# An antibody Fv against a Eubacteriales metallopeptidase family protein

The starting design was an antibody Fv lying across a helix, neighbouring strands and loops of its target, a metallopeptidase family protein from Eubacteriales. The structures and changes in binding described here were all computed, and none was measured.

Target: MSELNFPSVEVIENILSEIIDEIPEPFFEGLNGGIILVESPKPHPQSQAQLPLYIMGEYVSNALGKQIKIYYGSFKKVHPDASLESLKALLKHTLIHEFTHHLEYRAGLRDLEIQDAKDLQHYKSKLKG

Starting design, numbered sequentially along each chain: VH: EVQLVQSGAEVKKPGESLKISCKGSGYTGKFSYMHWVRQAPGQRLEWMGSINLRTGKPAYNQKFKDRFVFSLDTSVSTAYLQISSLKAEDTAVYYCARLKLSNSFYWGQGTTVTVSS VL: DIQMTQSPSSVSASVGDRVTITCSASQGDSYNFNWYQQKPGKAPKLLIYHADELKSGVPSRFSGSGSGTDFTLTISSLQPEDFATYYCQYSLGTIATFGGGTKLEIK

The predicted pose of the binder on its target:
């Protein structure tokens, strides 16, 4: 179970590019910052050493624009032994999640922000157990 | 592994037009942006704008929204910069650069344009 | 709109010297900042991306640091091939901005 067997950033970049090509063009409207792949993992601000929590992807909206970040390092930490098929499914799930944040932001909806908060509450309950 | 090959040097007179090509080997219409950057002799790099490689929609630096047109031909994986009504101050090296998922540029070799009377 | 202030505009140094170049931005985040080296007649070459990530194949004497709006490129022991012009860059999808450049000359 070595991180040495996890695909290189270049392999993951190619897989991510294939997934991006499958996304319908209207989803990209207003996403002027595009999608970037970040090599570093991103610990969640509320992560605890005994049960690490990582951010897999992030939708950022600020005065400069709107951008999706995908954290290669978080995938490596959370899914070190996943097959390429599993990694593609996991990357796609994360990317679609961030695109859904983008679509809801465009429409003025908050459904995924509510779900992300529920997921954090579940994580906190595991820490108490 | 992105390779960008630009068309060759141009020598032009004021008032003429030109079209610089930027062909990407390995480019297949994937989501990304092609940027254009100008560098006059002895001067700094100057960002001109970009074009969406999936839609062909350009975005221009305000300074370059007149006389400068970005376009795309996906059938041959080639982006174009067209400059009309050339002026002496258009003398520069023009670079294309593809935005990678690392959020950095991969550069073409540059096209030298000389505009003189 | 991002405003980038790169300093110094030029520096004169000797082989073996430690050189530091700075770039200040009016806003942004570190994942949007890159450093390039450009030699006369050549396209810029990526050195550092995400403010502090060394591009594969770039010598380890180059390093980047900084966060938020202030970024630094350091050459720990200057070599003859390092005499060039250096640019910081902000990049966000459809837009980009370059610093004014720093010309590194042999003393």
């Amino acid at each position: 179970m070595s991180e040495l067997n996890f695909p290189s950033v270049e392999v993951i970049e190619n897989i991510l590019s294939e997934i991006i090509d499958e996304i319908p063009e209207p989803f990209f409207e207003g996403l002027n910052g595009g999608i970037i792949l970040v090599e570093s993992p991103k610990p969640h601000p509320q992560s605890q050493a005994q049960l690490p929590l990582y951010i897999m992807g992030e939708y950022v909206s600020n005065a400069l624009g709107k951008q999706i970040k995908i954290y290669y390092g978080s995938f490596k930490k959370v899914h070190p032994d996943a097959s390429l098929e599993s990694l593609k499914a996991l990357l796609k799930h994360t990317l679609i999640h961030e695109f859904t944040h983008h679509l809801e932001y465009r429409a003025g909806l908050r459904d995924l922000e509510i779900q992300d908060a529920k997921d954090l509450q579940h994580y906190k309950s595991k820490l108490k157990g | 592994e992105v390779q960008l090959v630009q068309s060759g040097a141009e020598v032009k007179k004021p008032g003429e037009s030109l079209k610089i090509s930027c062909k990407g080997s390995g480019y297949t219409g994937k989501f990304s942006y092609m940027h254009w950057v100008r560098q006059a002799p002895g001067q700094r790099l100057e960002w001109m704008g970009s074009i969406n490689l999936r839609t062909g929609k350009p975005a221009y630096n305000q300074k370059f929204k007149d006389r400068f047109v970005f376009s795309l031909d996906t059938s041959v994986s080639t982006a174009y910069l067209q400059i009309s009504s050339l002026k002496a101050e258009d003398t520069a090296v023009y670079y294309c650069a593809r935005l990678k998922l690392s959020n950095s540029f991969y550069w073409g070799q540059g096209t030298t344009v000389t505009v003189s009377s | 709109d991002i405003q980038m202030t790169q300093s110094p505009s030029s520096v004169s140094a000797s082989v073996g010297d430690r050189v530091t170049i700075t770039c200040s931005a009016s806003q942004g985040d570190s994942y949007n900042f890159n450093w390039y080296q450009q030699k006369p007649g050549k396209a810029p070459k990526l050195l550092i991306y995400h403010a502090d990530e060394l591009k594969s194949g770039v010598p380890s004497r180059f390093s980047g640091s900084g966060s938020g709006t202030d970024f630094t490129l350091t050459i720990s022991s200057l070599q003859p091939e390092d005499f060039a012009t250096y640019y910081c860059q902000y990049s966000l999808g459809t837009i980009a901005t370059f610093g004014g450049g720093t010309k590194l000359e042999i003393k």

On the helical side, heavy-chain F31 rested against target I20, F28 and G34, and heavy-chain R54 formed a salt bridge with target E25. In the middle, heavy-chain L101 paired its backbone with target strand residue L37. Light-chain I2, Q27, Y90 and L92 gathered around target loop residue L64, while light-chain D29 paired with target K69. Each variant was made from, and compared with, the best design so far, the incumbent.

## The CDR3 loops and the helical side

Following heavy-chain N103V, the complex was predicted to be less stable. The asparagine in CDR-H3 had lain against target I36, whereas valine only grazed I36 and L37. Contacts shifted elsewhere too: heavy-chain K100 gained a salt bridge to target E13, but light-chain D29 lost its bridge to target K69. The branched, nonpolar side chain may have seated the Fv less well.

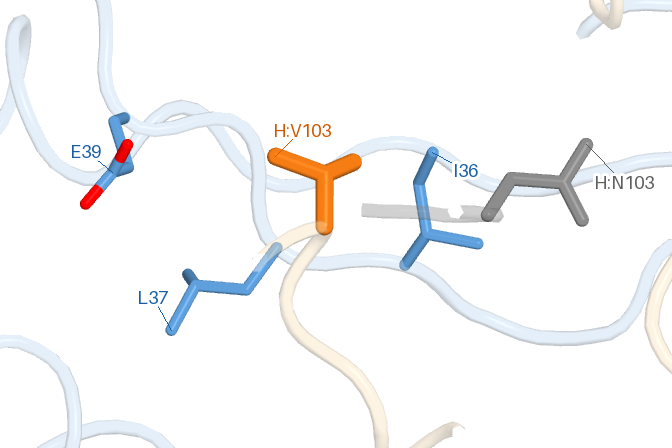
Heavy-chain N103V near target I36, L37 and E39, with the old binder laid onto the new pose, the old side chain gray, the new one orange and target residues blue. Each close-up shows one of several predicted models, with close polar atoms joined by dashes; a bond that most other predictions lack is treated as absent in the text.

Light-chain L92V was probably indistinguishable from the incumbent in predicted binding. Leucine in CDR-L3 had touched target G33, L64 and Q67, and the shorter valine kept only L64. Leucine's extra reach apparently counted for little.

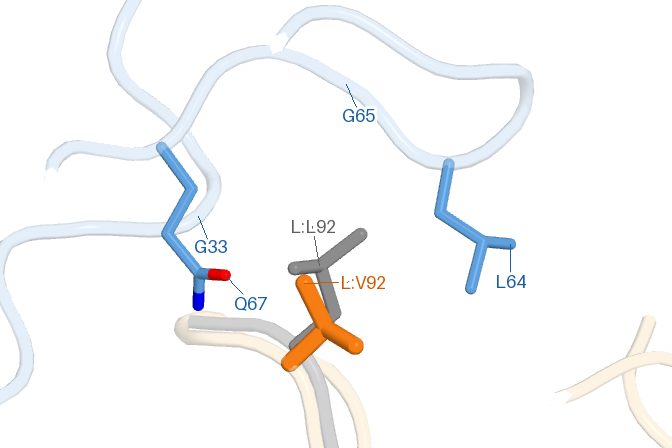
Light-chain L92V beside target G33, L64, G65 and Q67.

The heavy-chain F31A/R54Y change seemed to do nothing to computed affinity. Alanine kept target F28 but let go of I20 and G34. Tyrosine lay against target E25, without arginine's salt bridge, its F28 contact or its hydrogen bonds to the I20 and I23 backbone. Heavy-chain K30 may have compensated, since it now reached target F28 and the backbone of D21 and I23.

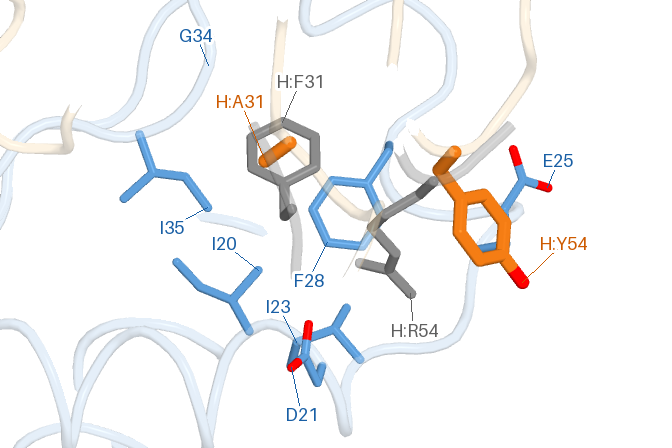
Heavy-chain F31A/R54Y among target I20, D21, I23, E25, F28 and G34.

With heavy-chain L101R in place, the Fv was predicted to bind more loosely. Arginine hydrogen-bonded to target S17, but the packing against E13 and backbone pairing with L37 disappeared. Heavy-chain R54 also lost its hold on target I20, I23 and F28. A long, charged side chain probably fitted poorly where helix and strand met.

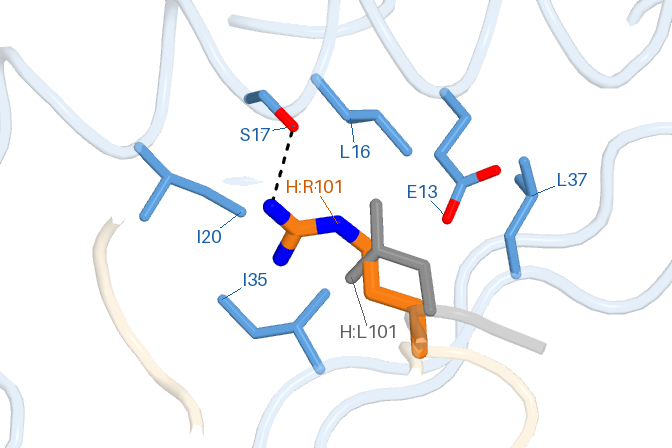
Heavy-chain L101R with target E13, L16, S17, I20 and L37.

## CDR-L1 and CDR-H3

Light-chain N32S yielded a binder modelled as equivalent to the incumbent. The asparagine had only brushed target Q67, and serine made no lasting contact, so there was apparently little to lose.

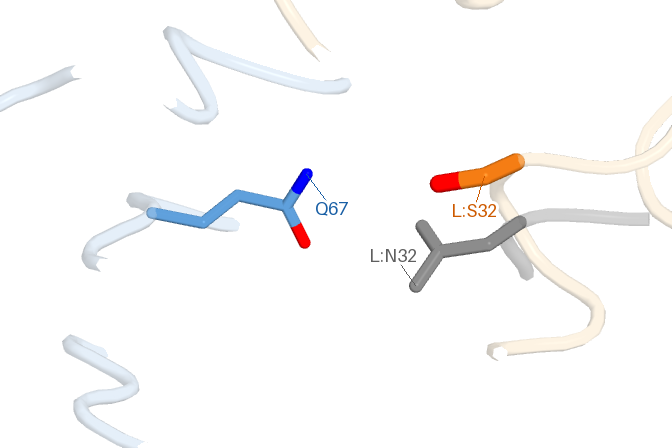
Light-chain N32S near target Q67.

After heavy-chain K100R, the computed complex was about equally stable. Lysine had scarcely reached target E13, while arginine formed a salt bridge with it. The charges suited each other, but surface ion pairs often repay little more than the cost of displacing water.

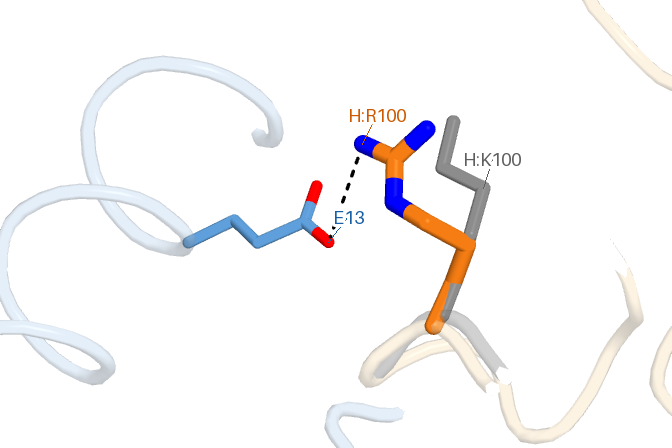
Heavy-chain K100R beside target E13.

Heavy-chain L101S/light-chain D29G was predicted to be far looser than the incumbent. The leucine had lain against target E13 and paired with the L37 backbone, and the aspartate had bridged to target K69. The variant could not be placed reliably, so its contacts were unknown. Losing hydrophobic bulk and a charge pair together could explain the drop, but neither mutation could be blamed individually.

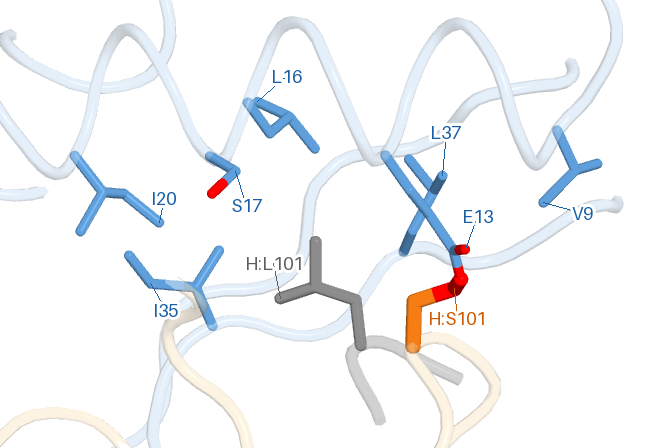
Heavy-chain L101S with target E13, L16, S17, I20 and L37.

The heavy-chain S102T change seemed to help predicted binding, and this variant became the incumbent. Serine had skimmed target E13 and L37, and threonine added only a glancing contact with V9. Nearby, heavy-chain L101 gained a backbone hydrogen bond to target E13 and packing against I20, while the heavy-chain K30 backbone bonded to target D21. The added methyl may have steadied the loop, but the same L101 contacts had appeared in neutral variants, so they did not explain the gain by themselves.

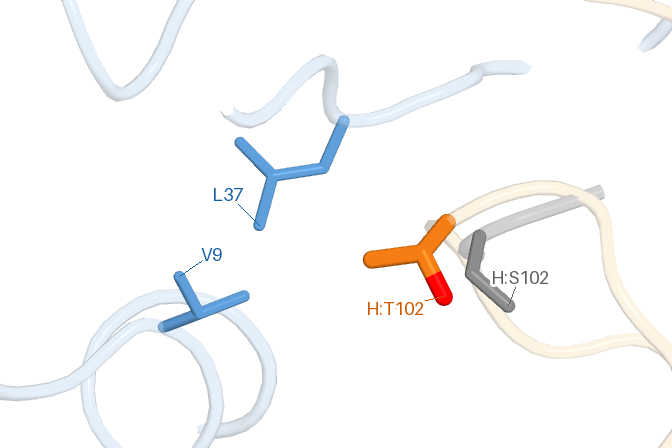
Heavy-chain S102T near target V9 and L37.

## CDR-H1, the strand edge and the target's L64 loop

Once heavy-chain F31L was introduced, the Fv was expected to bind more loosely. Phenylalanine had spanned target I20, F28 and G34, with a backbone hydrogen bond to D21, and leucine retained only I20. Light-chain H50 also lost target V38. The ring probably covered this patch better, though the neutral heavy-chain F31A/R54Y variant suggested that it was dispensable when its neighbours rearranged.

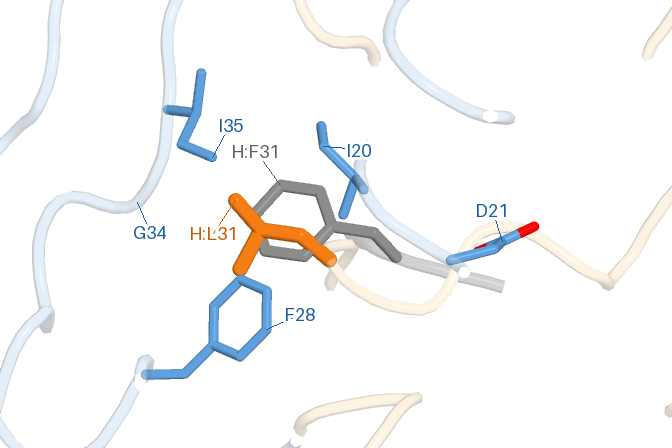
Heavy-chain F31L among target I20, D21, F28 and G34.

Heavy-chain N103Y/light-chain Q27I gave predicted binding equivalent to the incumbent's and was not kept. Tyrosine preserved the contact with target I36, added I35, and hydrogen-bonded to the backbone of G33 and I35. Isoleucine touched target A63 as well as the L64 that glutamine had reached. The richer contacts brought no net benefit, although opposing effects of the two mutations could have cancelled.

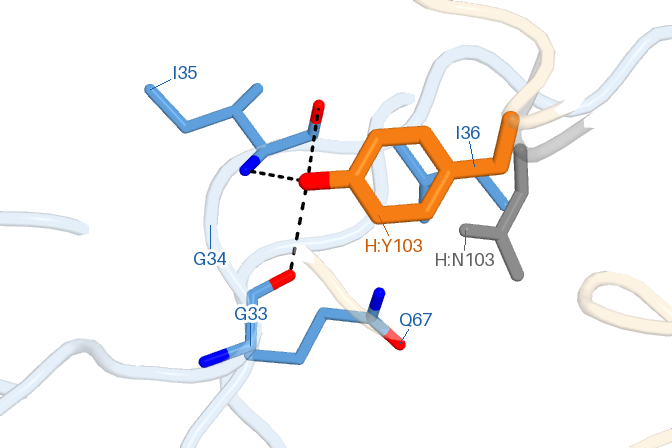
Heavy-chain N103Y alongside target G33, G34, I35 and I36.

Following light-chain L92F, the modelled complex was more stable, and the mutation was carried forward. In the incumbent, leucine had touched target G33 and L64. Phenylalanine kept both and spread over N62, G65, K66 and Q67. Light-chain Y31 also gained target Y71, and light-chain N32 hydrogen-bonded to target Q67. Since valine and leucine had been interchangeable, the advantage plausibly came from a broad ring covering loop surface that neither could span.

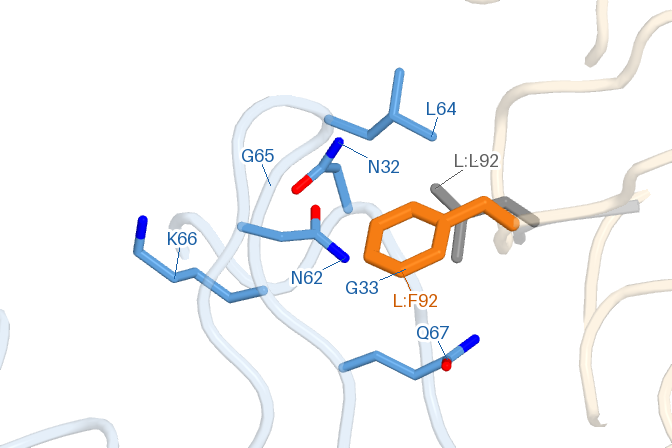
Light-chain L92F against target G33, N62, L64, G65, K66 and Q67.

Heavy-chain G29L came out as probably looser than the incumbent in the prediction. Glycine had sat just within reach of target S17 and D21, and leucine found no stable partner. So small a contact change explained little, but CDR-H1 may have needed glycine's compactness or backbone freedom.

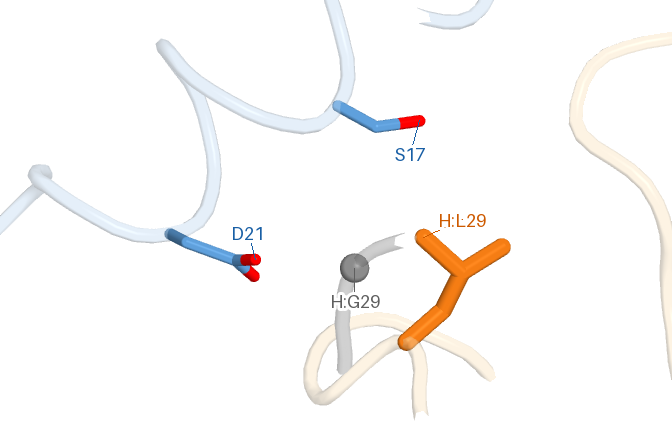
Heavy-chain G29L near target S17 and D21.

## The charged flanks and the rim

The heavy-chain K100R/light-chain Y31D change appeared to improve computed binding, and both mutations entered the incumbent. Where lysine had grazed target E13, arginine lay against it and formed salt bridges with E10 and E13. Aspartate gave up tyrosine's contact with target Y71, kept V38 and K69, and added a salt bridge to K69. Both matched the local charge. Heavy-chain K100R had been neutral in an earlier background and light-chain Y31D was never tried alone, so the credit belonged to the pair.

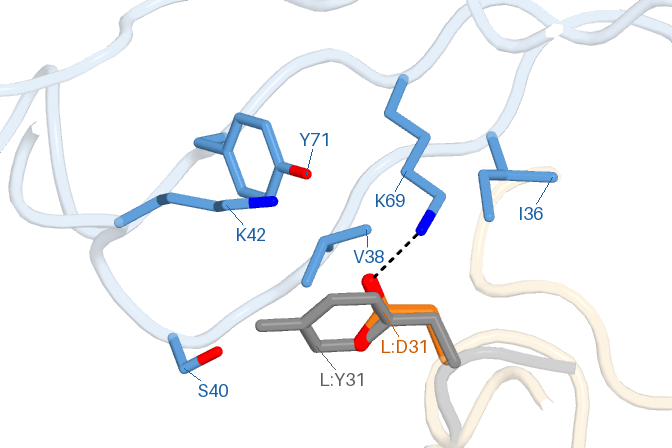
Light-chain Y31D with target V38, K42, K69 and Y71.

With heavy-chain T28Q, the Fv was predicted to bind as before. Threonine had hydrogen-bonded to target N14 and rested against N14 and S17, while glutamine made no persistent contact. Either those contacts were worth little, or renewed packing of light-chain Q27 against target L64 offset their loss.

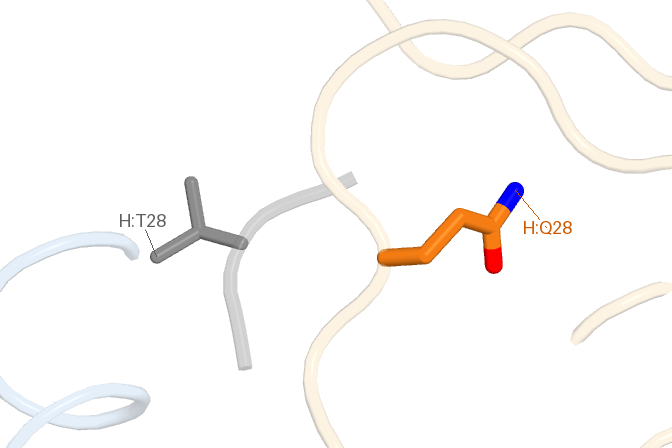
Heavy-chain T28Q, with the old binder laid onto the new pose and no target residue close enough to draw.

Heavy-chain T28S/light-chain F92Y yielded a binder computed to match the incumbent. Serine lost threonine's hydrogen bond and only brushed target N14 and S17. Tyrosine kept most of phenylalanine's footprint, apart from target N62, and hydrogen-bonded to the G65 and K66 backbone. Meanwhile light-chain T94 lost a hydrogen bond to the backbone of target N32. The loop seemed to accept either ring, with no evident reward for the hydroxyl in this pairing.

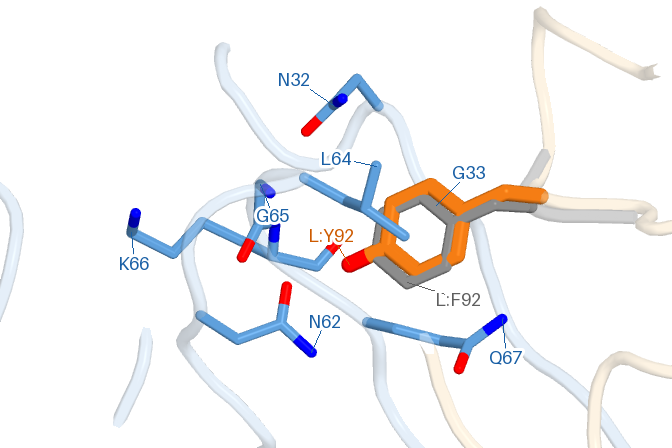
Light-chain F92Y against target G33, N62, L64, G65, K66 and Q67.

After light-chain H50S, the complex was predicted to be about as stable, and the incumbent stood. Histidine in CDR-L2 had leaned on target V38, whereas serine held no steady contact. At target L64, light-chain Q27 gained contact as light-chain I2 lost it. The histidine apparently contributed little.

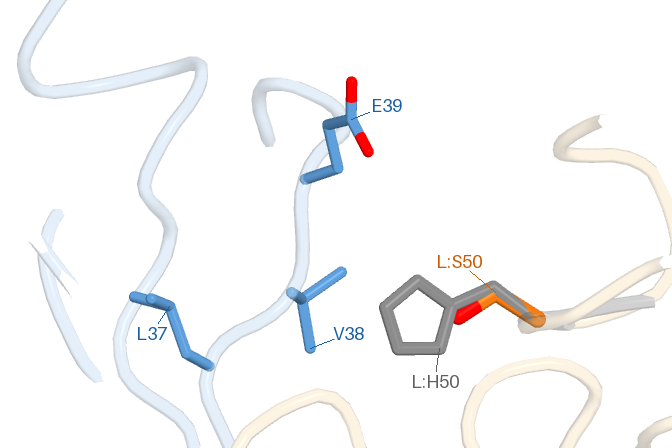
Light-chain H50S near target L37, V38 and E39.

## The interface as a whole

The best design carried heavy-chain K100R/S102T and light-chain Y31D/L92F, and was predicted to bind far better than the start.

Final design: VH: EVQLVQSGAEVKKPGESLKISCKGSGYTGKFSYMHWVRQAPGQRLEWMGSINLRTGKPAYNQKFKDRFVFSLDTSVSTAYLQISSLKAEDTAVYYCARLRLTNSFYWGQGTTVTVSS VL: DIQMTQSPSSVSASVGDRVTITCSASQGDSDNFNWYQQKPGKAPKLLIYHADELKSGVPSRFSGSGSGTDFTLTISSLQPEDFATYYCQYSFGTIATFGGGTKLEIK

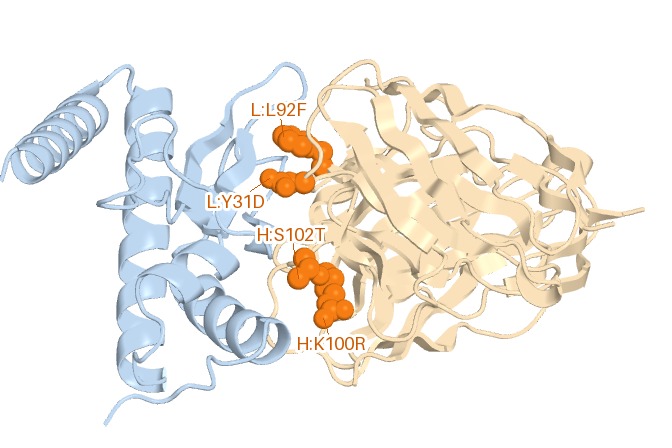
The final complex, with the target pale blue, the binder pale orange and the side chains that differ from the start as orange spheres.

The predictions favored a hydrophobic centre with matching charges on either side. Heavy-chain L101 lay against the target helix and paired its backbone with target L37, with threonine preferred to serine beside it at 102. Aromatic rings suited heavy-chain 31, over target I20 and F28, and light-chain 92, across the target's L64 loop. Arginine at heavy-chain 100, facing target E10 and E13, was favored together with aspartate at light-chain 31, which joined light-chain D29 at target K69.

The predictions argued against arginine at heavy-chain 101, valine at heavy-chain 103 and leucine at heavy-chain 29 or 31, and most strongly against trimming heavy-chain L101 and light-chain D29 together. Heavy-chain 28 and light-chain 32 and 50 tolerated the substitutions tried, and an added hydrogen bond or salt bridge was not by itself a reliable sign of tighter predicted binding.